The surface this binder covers is mostly the exposed edge and face of a small β-sheet. Two neighbouring strands supply a greasy patch of isoleucine and phenylalanine, along with backbone that is free to pair with a strand from another protein. Around the patch lie loops rich in asparagine, glycine and serine, a further exposed phenylalanine, and a few positive charges. The target is a bacterial Pleckstrin homology domain-containing protein from Apilactobacillus, and the binder is a 71-residue miniprotein. Both the structures and the binding outcomes described here are computed, not measured.

Target sequence: MKNDIKIIDNELIIKLGGFSRITKNNFTIPINNIDGVTIDKGIVLDSKGIKNPGINFNGLINGTFIKNGQKSFWNVSKNDVPIVIRLHNEKYDQLVLGIDNTEIVDEINNLV
Starting binder sequence: DEDAAPFEFNFDPDWEEYVFILPAEEFSDRQIRRAREDFEREARKLGDDFEGSFELNEDGELEITVRRRPQ

Backbone model:
Amino acid sequence: MKNDIKIIDNELIIKLGGFSRITKNNFTIPINNIDGVTIDKGIVLDSKGIKNPGINFNGLINGTFIKNGQKSFWNVSKNDVPIVIRLHNEKYDQLVLGIDNTEIVDEINNLV
Amino acid sequence: DEDAAPFEFNFDPDWEEYVFILPAEEFSDRQIRRAREDFEREARKLGDDFEGSFELNEDGELEITVRRRPQ
């Protein structure tokens, strides 16, 4: 499963991988609404550092989660690098997405 | 394996809400029954401060939620 993330005309275009219905739900986010992006390999583990939080099937974590009033959308495969995209003025306060090419992290951070 | 649970649920009580929406056609009736049983067991561990729901909606989606009750 592969999320595709690109920057086009000052917008971040995210095409989700995974289930067929999920792959039709893309995000288009103005760069001005992005506060930053980090790589966080530990975010896919519970507070004990052992299990994937929430719901896991075949290594995919997908869903909406709220912690401390912060709403997060997750779509992360076990074989991907988890990144956290922090947002404002959007439906979600952050996106937790699996990627296989981390160069996009620096590209986004250079623009925010 | 239709007898194996299709999902692993791990609910951390530090999280206030989990919402998961899945296309039900990805799973057999037996897999859905097993998932509901496992969901109920794991959600019960969170206690009365949380409420959970496992429903099939009219659009053919499994709606699975766990959320902390308002205080």

In the starting model, the binder lays two strands against this surface. On strand 1, binder F7 and F9 cover target I55, F7 also reaches F57, and E8 pairs backbone to backbone with N56. On strand 2, E16 and E17 pair with target I66, and V19 pairs with T64. F20 sits against I55, N62 and G63. Each round below changes one or more binder residues in the parent sequence, which is the best design so far.

Round 1 makes F11Y+E16P. Binder F11, in a loop, has no lasting contact with the target. E16, on strand 2, does a lot: its backbone pairs with I66, and its side chain lies against I66 and K67 and hydrogen-bonds to the backbone of N68 and G69. It is through F11Y+E16P that the binder is modified, and its predicted affinity for the target falls. The model doesn't settle on a reliable placement, so new contacts can't be read. A likely reason is that proline has no acidic group to replace glutamate's hydrogen bonds, though F11Y may contribute. The parent stays as it is.

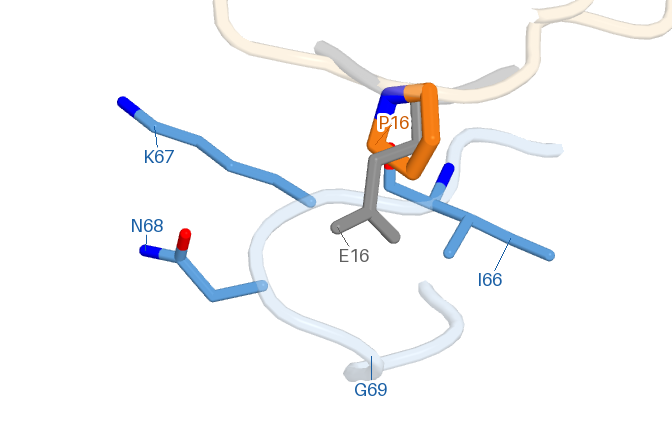
Close-up of E16P, laid onto the earlier design's pose, with the old side chain in gray, the new one in orange and target residues I66, K67, N68 and G69 in blue. These views use one predicted model apiece and draw its polar contacts as dashes; the description keeps to bonds found in a majority of the models.

Round 2 makes W15I+Y18F+V19S. Binder W15, in the loop before strand 2, covers target F65, I66 and K67. Y18 rests on G54 and F65, and V19 pairs through its backbone with T64. Annotation for W15I+Y18F+V19S: predicted to be affinity-neutral. I15 keeps only a slight contact with I66, F18 holds on to F65, and S19 keeps the backbone pairing. Binder N10 loses its contact with K51. Perhaps F18 helps because it is still aromatic, but the three changes can't be separated. The parent is kept.

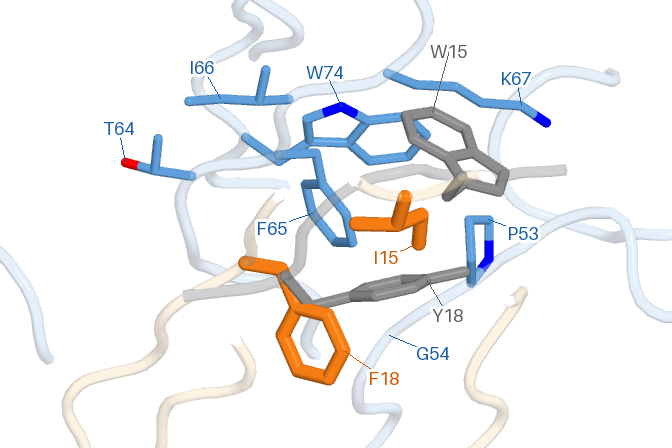
Close-up of W15I and Y18F, with target residues P53, G54, T64, F65, I66, K67 and W74.

Round 3 makes E8H+E16I. Binder E8, on strand 1, pairs backbone to backbone with target N56. E16 is again the residue that pairs with I66 and hydrogen-bonds to the backbone of N68 and G69. Where E8H+E16I is made, this binder's predicted affinity slips. No dependable pose emerges, so the fate of either contact is unknown. Isoleucine is greasy and can't make the side-chain hydrogen bonds of glutamate, which may be part of the cause. The parent sequence carries on unchanged.

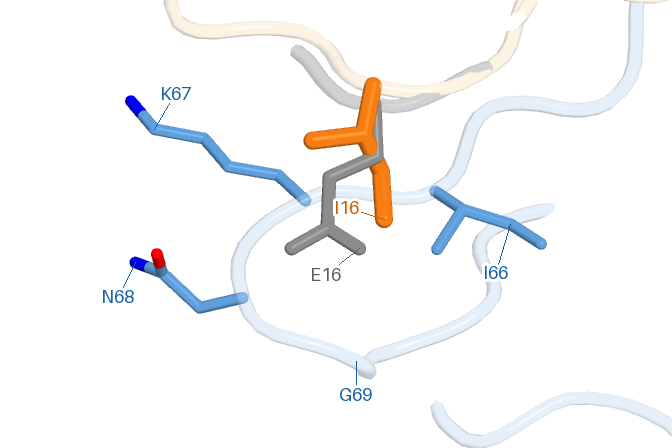
Close-up of E16I, laid onto the earlier design's pose, with target residues I66, K67, N68 and G69.

Round 4 makes F9N+D14Y. Binder F9, on strand 1, presses against target I55, while D14, in a loop, has only a marginal contact with K67. Following F9N+D14Y, the binder–target complex shows impaired binding in the prediction. Again the model is unsure where the binder sits. Asparagine is smaller and polar, a poor match for greasy I55, so F9N is a plausible culprit, but D14Y is not ruled out. Neither change is carried forward.

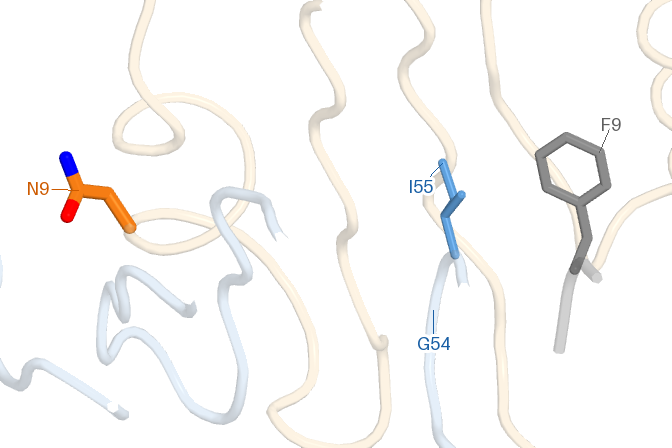
Close-up of F9N, laid onto the earlier design's pose, with target residues G54 and I55.

Round 5 makes W15Y+E61M. Binder W15 covers target F65, I66 and K67, and E61, on strand 4, forms a salt bridge with target R21. Swapping in W15Y+E61M is predicted to leave the binder a stronger binder of the target. Y15 still covers F65 and K67. M61 now lies against R21 without a charge pair, and the backbone of neighbouring binder G60 gains a hydrogen bond to R21. Tyrosine probably suits the site because it remains aromatic, but the round doesn't show which change matters. Both join the parent sequence, which now has Y15 and M61.

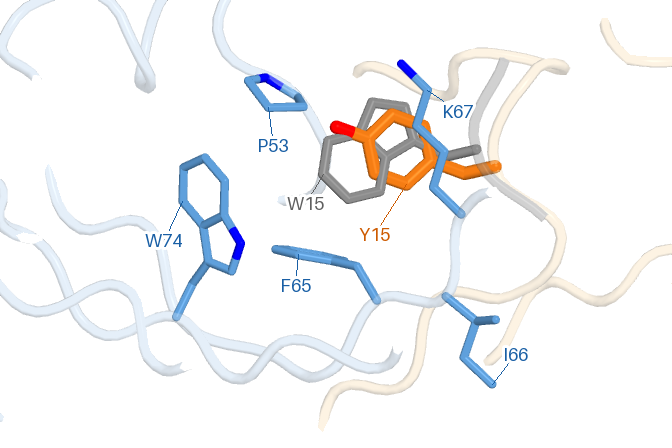
Close-up of W15Y, with target residues P53, F65, I66, K67 and W74.

Round 6 makes F7W+N10T+F27V on this new parent. Binder F7 covers target I55 and F57. N10, in a loop, touches K51 and N52, hydrogen-bonds through its side chain to the backbone of N52, and pairs through its own backbone with G54. F27, in another loop, covers F19 and F57. Once F7W+N10T+F27V is introduced, the binder becomes a weaker binder by prediction. The pose is too uncertain to show new contacts. All three sites touch the target, and each side chain changes size, so a poorer fit is likely. No single change can be blamed, and the parent holds.

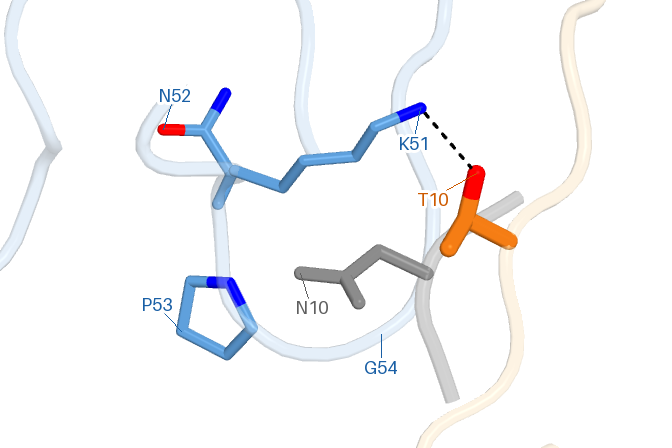
Close-up of N10T, with target residues K51, N52, P53 and G54.

Round 7 makes E26D alone. Binder E26, in the loop after strand 2, rests against target F19. It is through E26D that the binder is modified, and its predicted affinity for the target holds steady. D26 trades F19 for S20, touching it and hydrogen-bonding to both its side chain and its backbone. Binder N10 also picks up a contact with P53. The shorter side chain keeps its negative charge and finds polar partners, which may offset the lost contact with F19. The parent keeps E26.

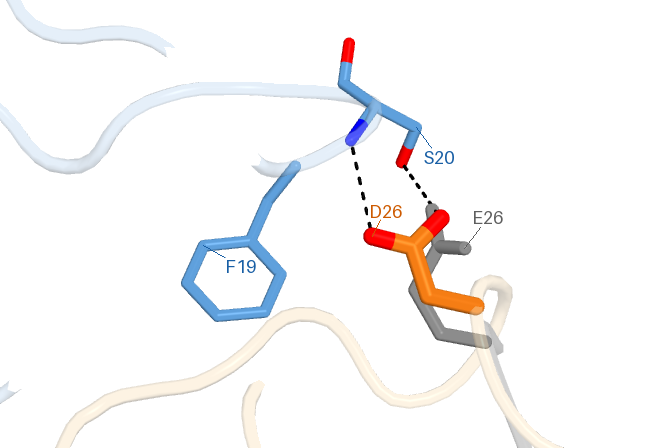
Close-up of E26D, with target residues F19 and S20.

Round 8 makes F20Y alone. Binder F20, on strand 2, sits among target G54, I55, N62, G63 and F65. Annotation for F20Y: affinity-neutral, as predicted. Y20 keeps most of these neighbours, loses G54, and adds a hydrogen bond to the backbone of I55. Elsewhere, binder P23 gains contact with target R21, while E16 loses its hydrogen bond to the backbone of G69. The ring is retained, which probably explains why the site tolerates an added hydroxyl. F20 remains in the parent.

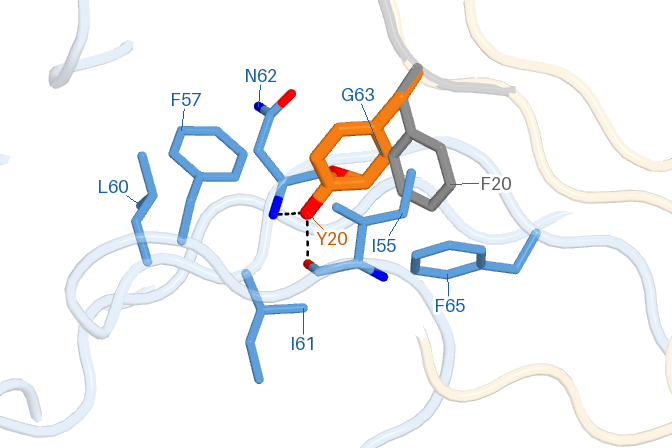
Close-up of F20Y, with target residues I55, F57, L60, I61, N62, G63 and F65.

Round 9 makes E8N+F9Q+Y15L. Binder E8 pairs through its backbone with target N56, F9 covers I55, and Y15 covers F65 and K67. Where E8N+F9Q+Y15L is made, this binder's affinity slips, according to the prediction. The model can't place the variant reliably. Glutamine puts a polar group where an aromatic ring met a greasy isoleucine, and leucine removes the ring at position 15. Either could hurt, and the round doesn't tell them apart. The parent is unchanged.

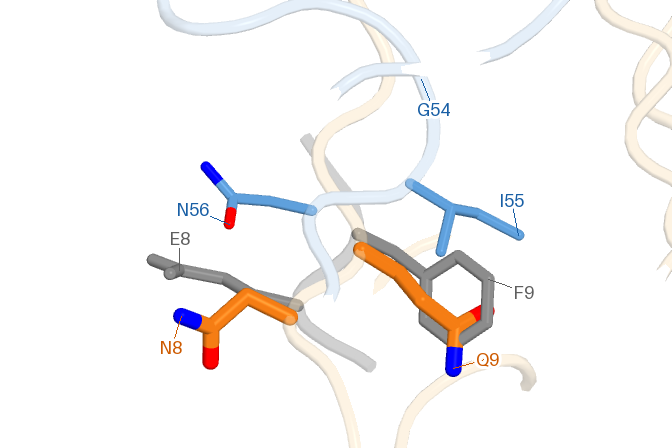
Close-up of E8N and F9Q, laid out with target residues G54, I55 and N56.

Round 10 makes E16D+L22E+E25Q. Binder E16 pairs with target I66, touches K67, and hydrogen-bonds through its side chain to the backbone of K67, N68 and G69. L22, on strand 2, lies against F19, and E25, in a loop, forms a salt bridge with target R21. Following E16D+L22E+E25Q, the binder–target complex shows much improved binding in the prediction. D16 keeps the pairing with I66 and a hydrogen bond to the backbone of N68. E22 stays on F19 and takes over the salt bridge with R21, while Q25 has no lasting contact.

Beyond the changed sites, binder P6 now pairs with N58, N10 meets P53, and F11 meets I55. In exchange, F20 loses G54 and G63, and P23 loses F19. A negative charge at position 22 suits positive R21, though the gain belongs to the three changes together. All three join the parent, which now has Y15, D16, E22, Q25 and M61.

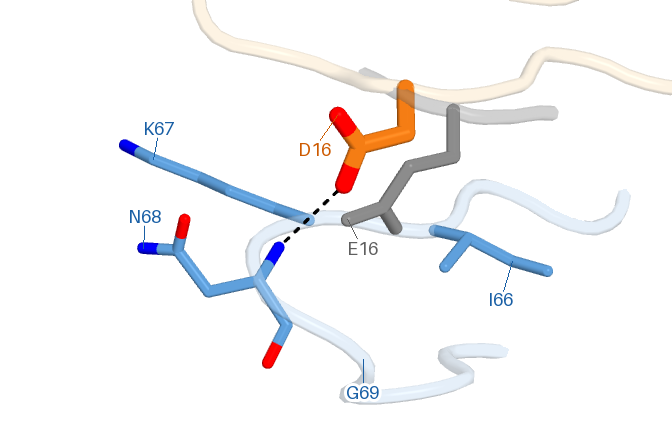
Close-up of E16D, with target residues I66, K67, N68 and G69.

Round 11 makes F11L+D12N+E17H. Binder F11 covers target I55, D12 only grazes D46 and S47, and E17 pairs with I66 and lies against it. Swapping in F11L+D12N+E17H is predicted to leave the binder a far weaker binder of the target. The binder adopts a different pose: H17 now meets P53 and pairs with N58 and L60, L11 has a faint contact with F19, and N12 has none that lasts. With the whole arrangement changed, the contacts don't reveal which change is responsible. The parent stands.

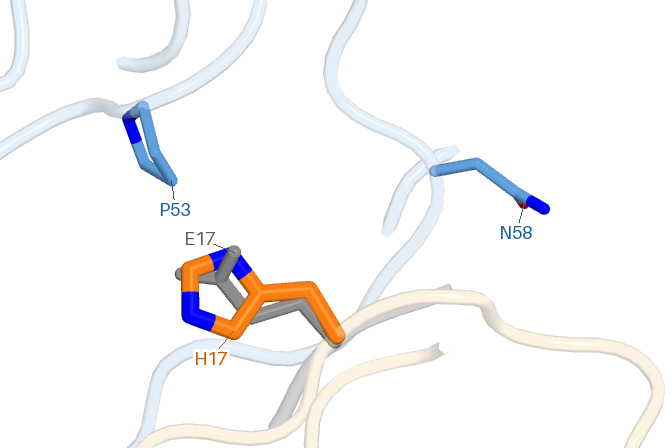
Close-up of E17H, with the old binder laid onto the new pose and target residues P53 and N58.

Round 12 makes E22Y alone. Binder E22 lies against target F19 and forms the salt bridge with R21. Once E22Y is introduced, the binder becomes a much weaker binder in the model. Y22 keeps F19 and adds I55, and binder Y15 and F20 gain contacts with P53, G54 and G63. However, F20 loses F19, and E26 loses its hydrogen bond to S20. Tyrosine has no charge to offer R21, so the lost salt bridge is the likely reason. E22 stays in the parent.

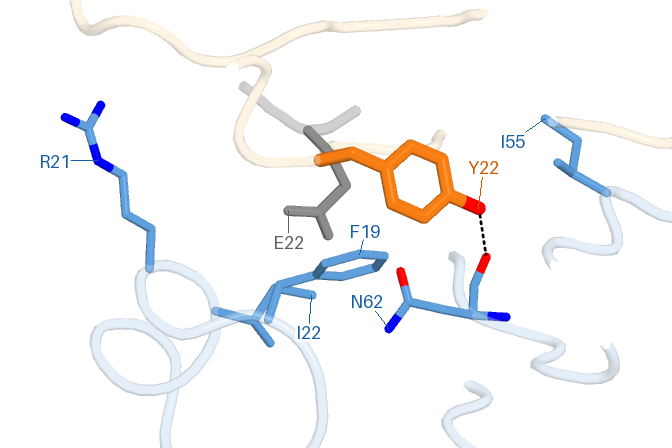
Close-up of E22Y, with target residues F19, R21, I22, I55 and N62.

Round 13 makes Y18R alone. Binder Y18 rests on target G54 and F65. It is through Y18R that the binder is modified, and its predicted affinity for the target falls sharply. R18 still touches F65 but not G54. Other contacts go too: P6 with F57, F7 with I55, and N10 with P53. Binder P23 gains only target I22. Arginine replaces a neutral ring with a flexible positive charge, which probably suits this aromatic and glycine site badly. The parent keeps Y18.

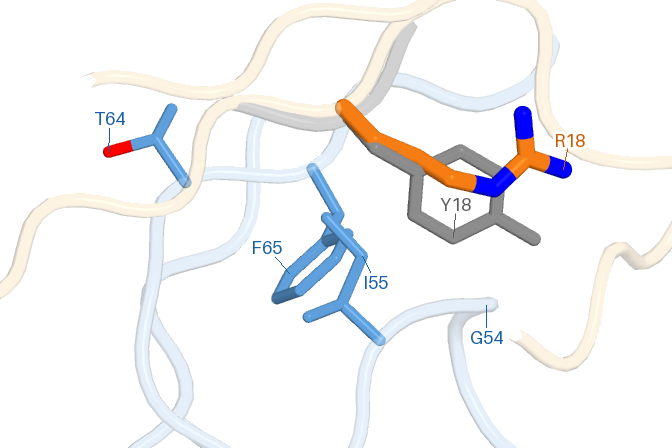
Close-up of Y18R, with target residues G54, I55, T64 and F65.

Round 14 makes D16L alone. Binder D16 pairs with target I66, touches it, and hydrogen-bonds through its side chain to the backbone of N68. Annotation for D16L: strongly affinity-reducing, by prediction. The pose is no longer trustworthy, so replacement contacts can't be described. Leucine is similar in size but has no polar group to bond with N68, and this time no other change shares the blame. D16 remains.

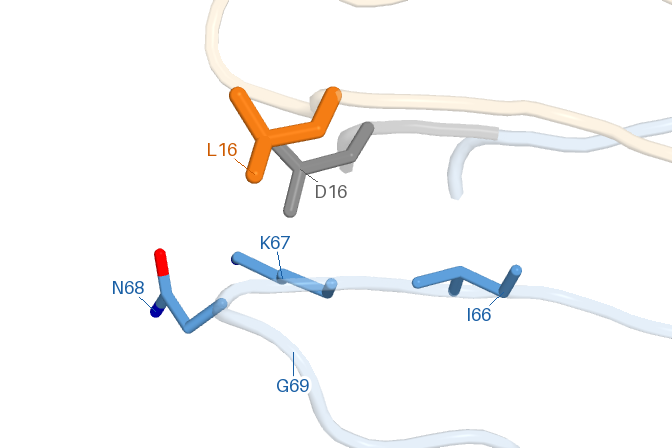
Close-up of D16L, with target residues I66, K67, N68 and G69.

Round 15 makes F9L+E26Q. Binder F9 covers target I55, and E26 touches F19 and hydrogen-bonds to S20. Where F9L+E26Q is made, this binder's predicted affinity drops a long way. The pose shifts. L9 has only faint contact with G54 and I55, and Q26 only grazes L60. Y15 and Y18 find P53, and Y18 also finds I55, but P6 loses F57, F11 loses I55, and D16 loses its bond to N68. Leucine lacks the ring and glutamine lacks the charge, so either may matter. The parent is retained.

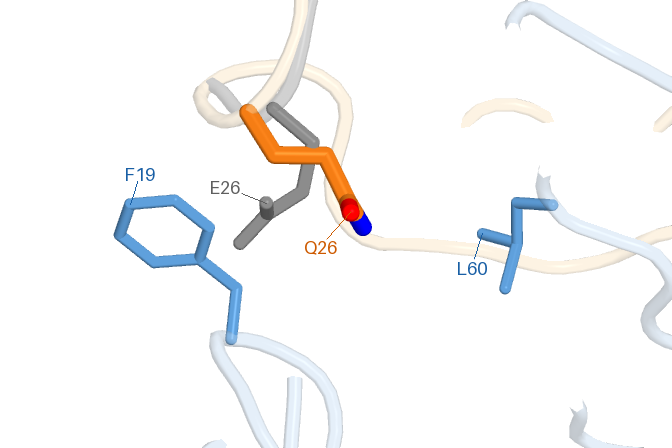
Close-up of E26Q, with the old binder laid onto the new pose and target residues F19 and L60.

Round 16 makes P6Q+Q31Y. Binder P6, in the loop before strand 1, covers target F57 and pairs through its backbone with N58. Q31, on helix 1, also touches F57. Following P6Q+Q31Y, the binder–target complex shows badly impaired binding in the prediction. Q6 keeps its backbone bonding with N58 but leaves F57, and Y31 has little hold on F57. N10, E22 and P23 also lose their contacts with P53, F19 and R21. Weaker cover over greasy F57 is a reasonable suspect, with the two changes unresolved. The parent doesn't move.

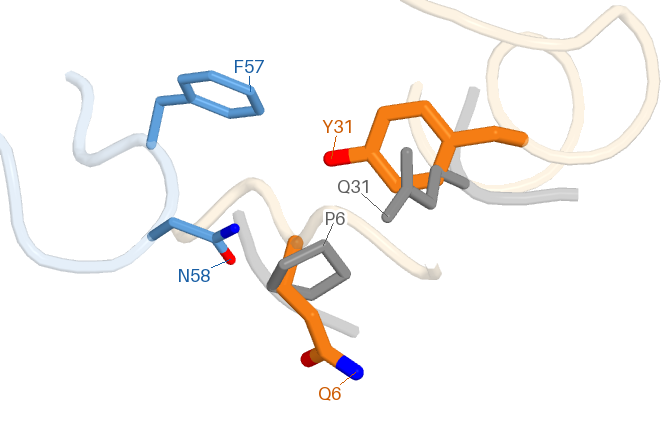
Close-up of P6Q and Q31Y, with target residues F57 and N58.

Round 17 makes F20L+Q31R. Binder F20 sits against target F19, I55 and N62, and Q31 touches F57. Swapping in F20L+Q31R is predicted to leave the binder a far weaker binder of the target. The pose shifts again. L20 keeps I55 and reaches F57 but gives up F19 and N62, while R31 hydrogen-bonds to N58. P6 loses both F57 and its pairing with N58, and P23 loses R21. Leucine's smaller, ringless side chain may fill the site less well, though Q31R could share the cost. The parent is kept.

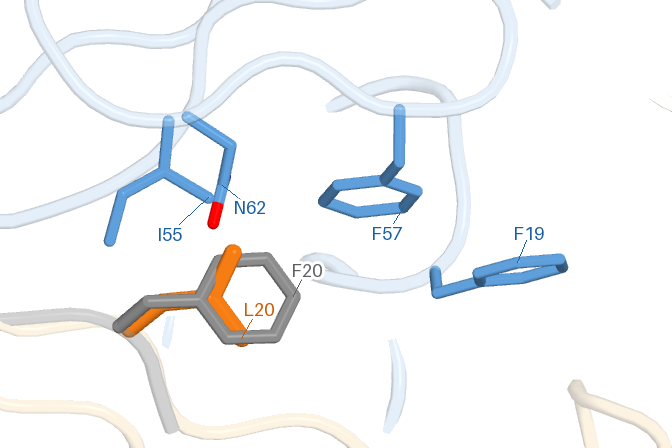
Close-up of F20L, with target residues F19, I55, F57 and N62.

Round 18 makes F7M+E8M+N10E. Binder F7 covers target I55 and F57, and E8 bonds through its backbone with N56. N10 meets P53, hydrogen-bonds through its side chain to the backbone of N52, and pairs through its backbone with G54. Once F7M+E8M+N10E is introduced, the binder becomes a much weaker binder, as computed. The model offers no reliable placement. Methionine has no ring and glutamate brings a charge that asparagine lacks, so several losses are possible at once. None of the three enters the parent.

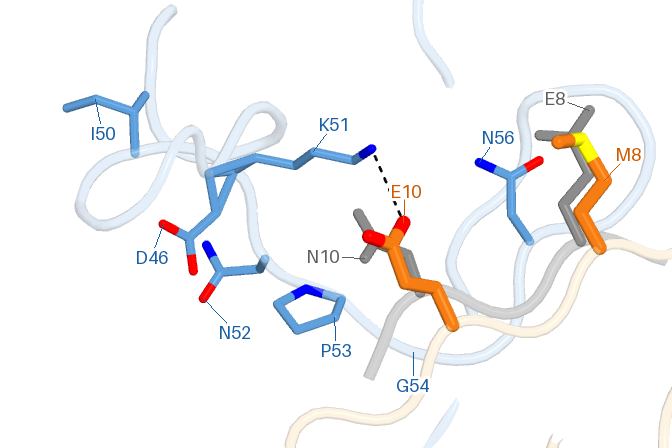
Close-up of N10E and E8M, with target residues D46, I50, K51, N52, P53, G54 and N56.

Round 19 makes I21R alone. Binder I21, on strand 2, uses its backbone to hydrogen-bond to target R21. It is through I21R that the binder is modified, and its predicted affinity for the target rises. The new binder arginine has no lasting contact with the target. Binder E26 gains contact with S20, while N10 loses P53 and P23 loses target R21. These contacts don't explain the gain. I21R joins the parent sequence.

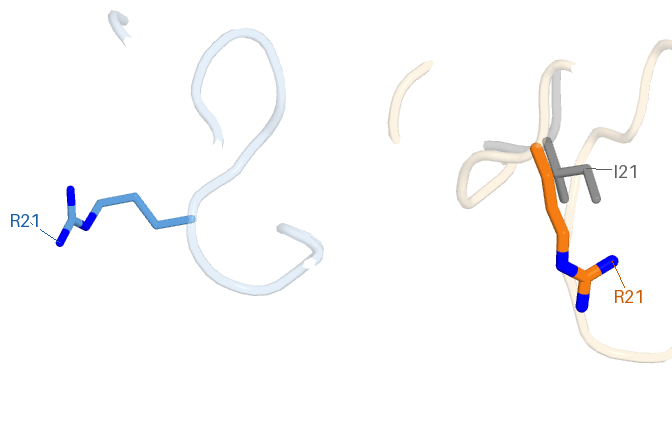
Close-up of I21R, with target residue R21.

That design is the overall best. It differs from the start by W15Y, E16D, I21R, L22E, E25Q and E61M, and its predicted binding is far better than the start's.

Final binder sequence: DEDAAPFEFNFDPDYDEYVFREPAQEFSDRQIRRAREDFEREARKLGDDFEGSFELNEDGMLEITVRRRPQ

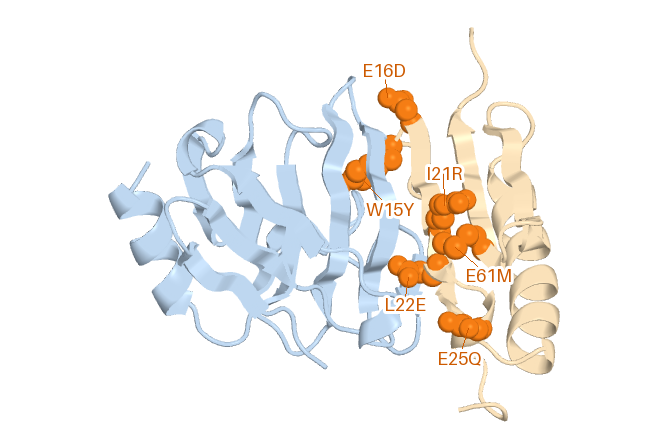
The whole final complex, with the target in pale blue, the binder in pale orange and the side chains that differ from the start as orange spheres.

What does this target want from a binder? The predictions favor aromatic side chains on its greasy patch. Binder F7 and F9 cover I55, and every replacement tried there accompanies a loss, though always alongside other changes. At position 20, tyrosine is tolerated alone, while leucine fares badly in a pair. Position 18 also favors a ring: phenylalanine passes within a neutral trio, but arginine alone is costly. Position 15 is looser, since tyrosine appears in a gain and isoleucine in a neutral trio.

Position 16 favors a short acid. Leucine alone is costly, proline and isoleucine appear in losing pairs, and aspartate arrives with the largest gain. Position 22 favors glutamate over tyrosine near target R21, although the final model shows E22 against F19 without a steady salt bridge. Position 26 accepts either acid, and in the final model E26 bonds with S20. N10 is best left as asparagine, because it bonds with D46 and the backbone of N52, and both replacements tried come with losses.

The backbone pairing with N56, T64 and I66 is worth protecting. The predictions advise against greasy residues or proline at position 16, a positive charge at 18, and loss of the acid at 22. They also favor arginine at 21, for reasons the contacts leave open.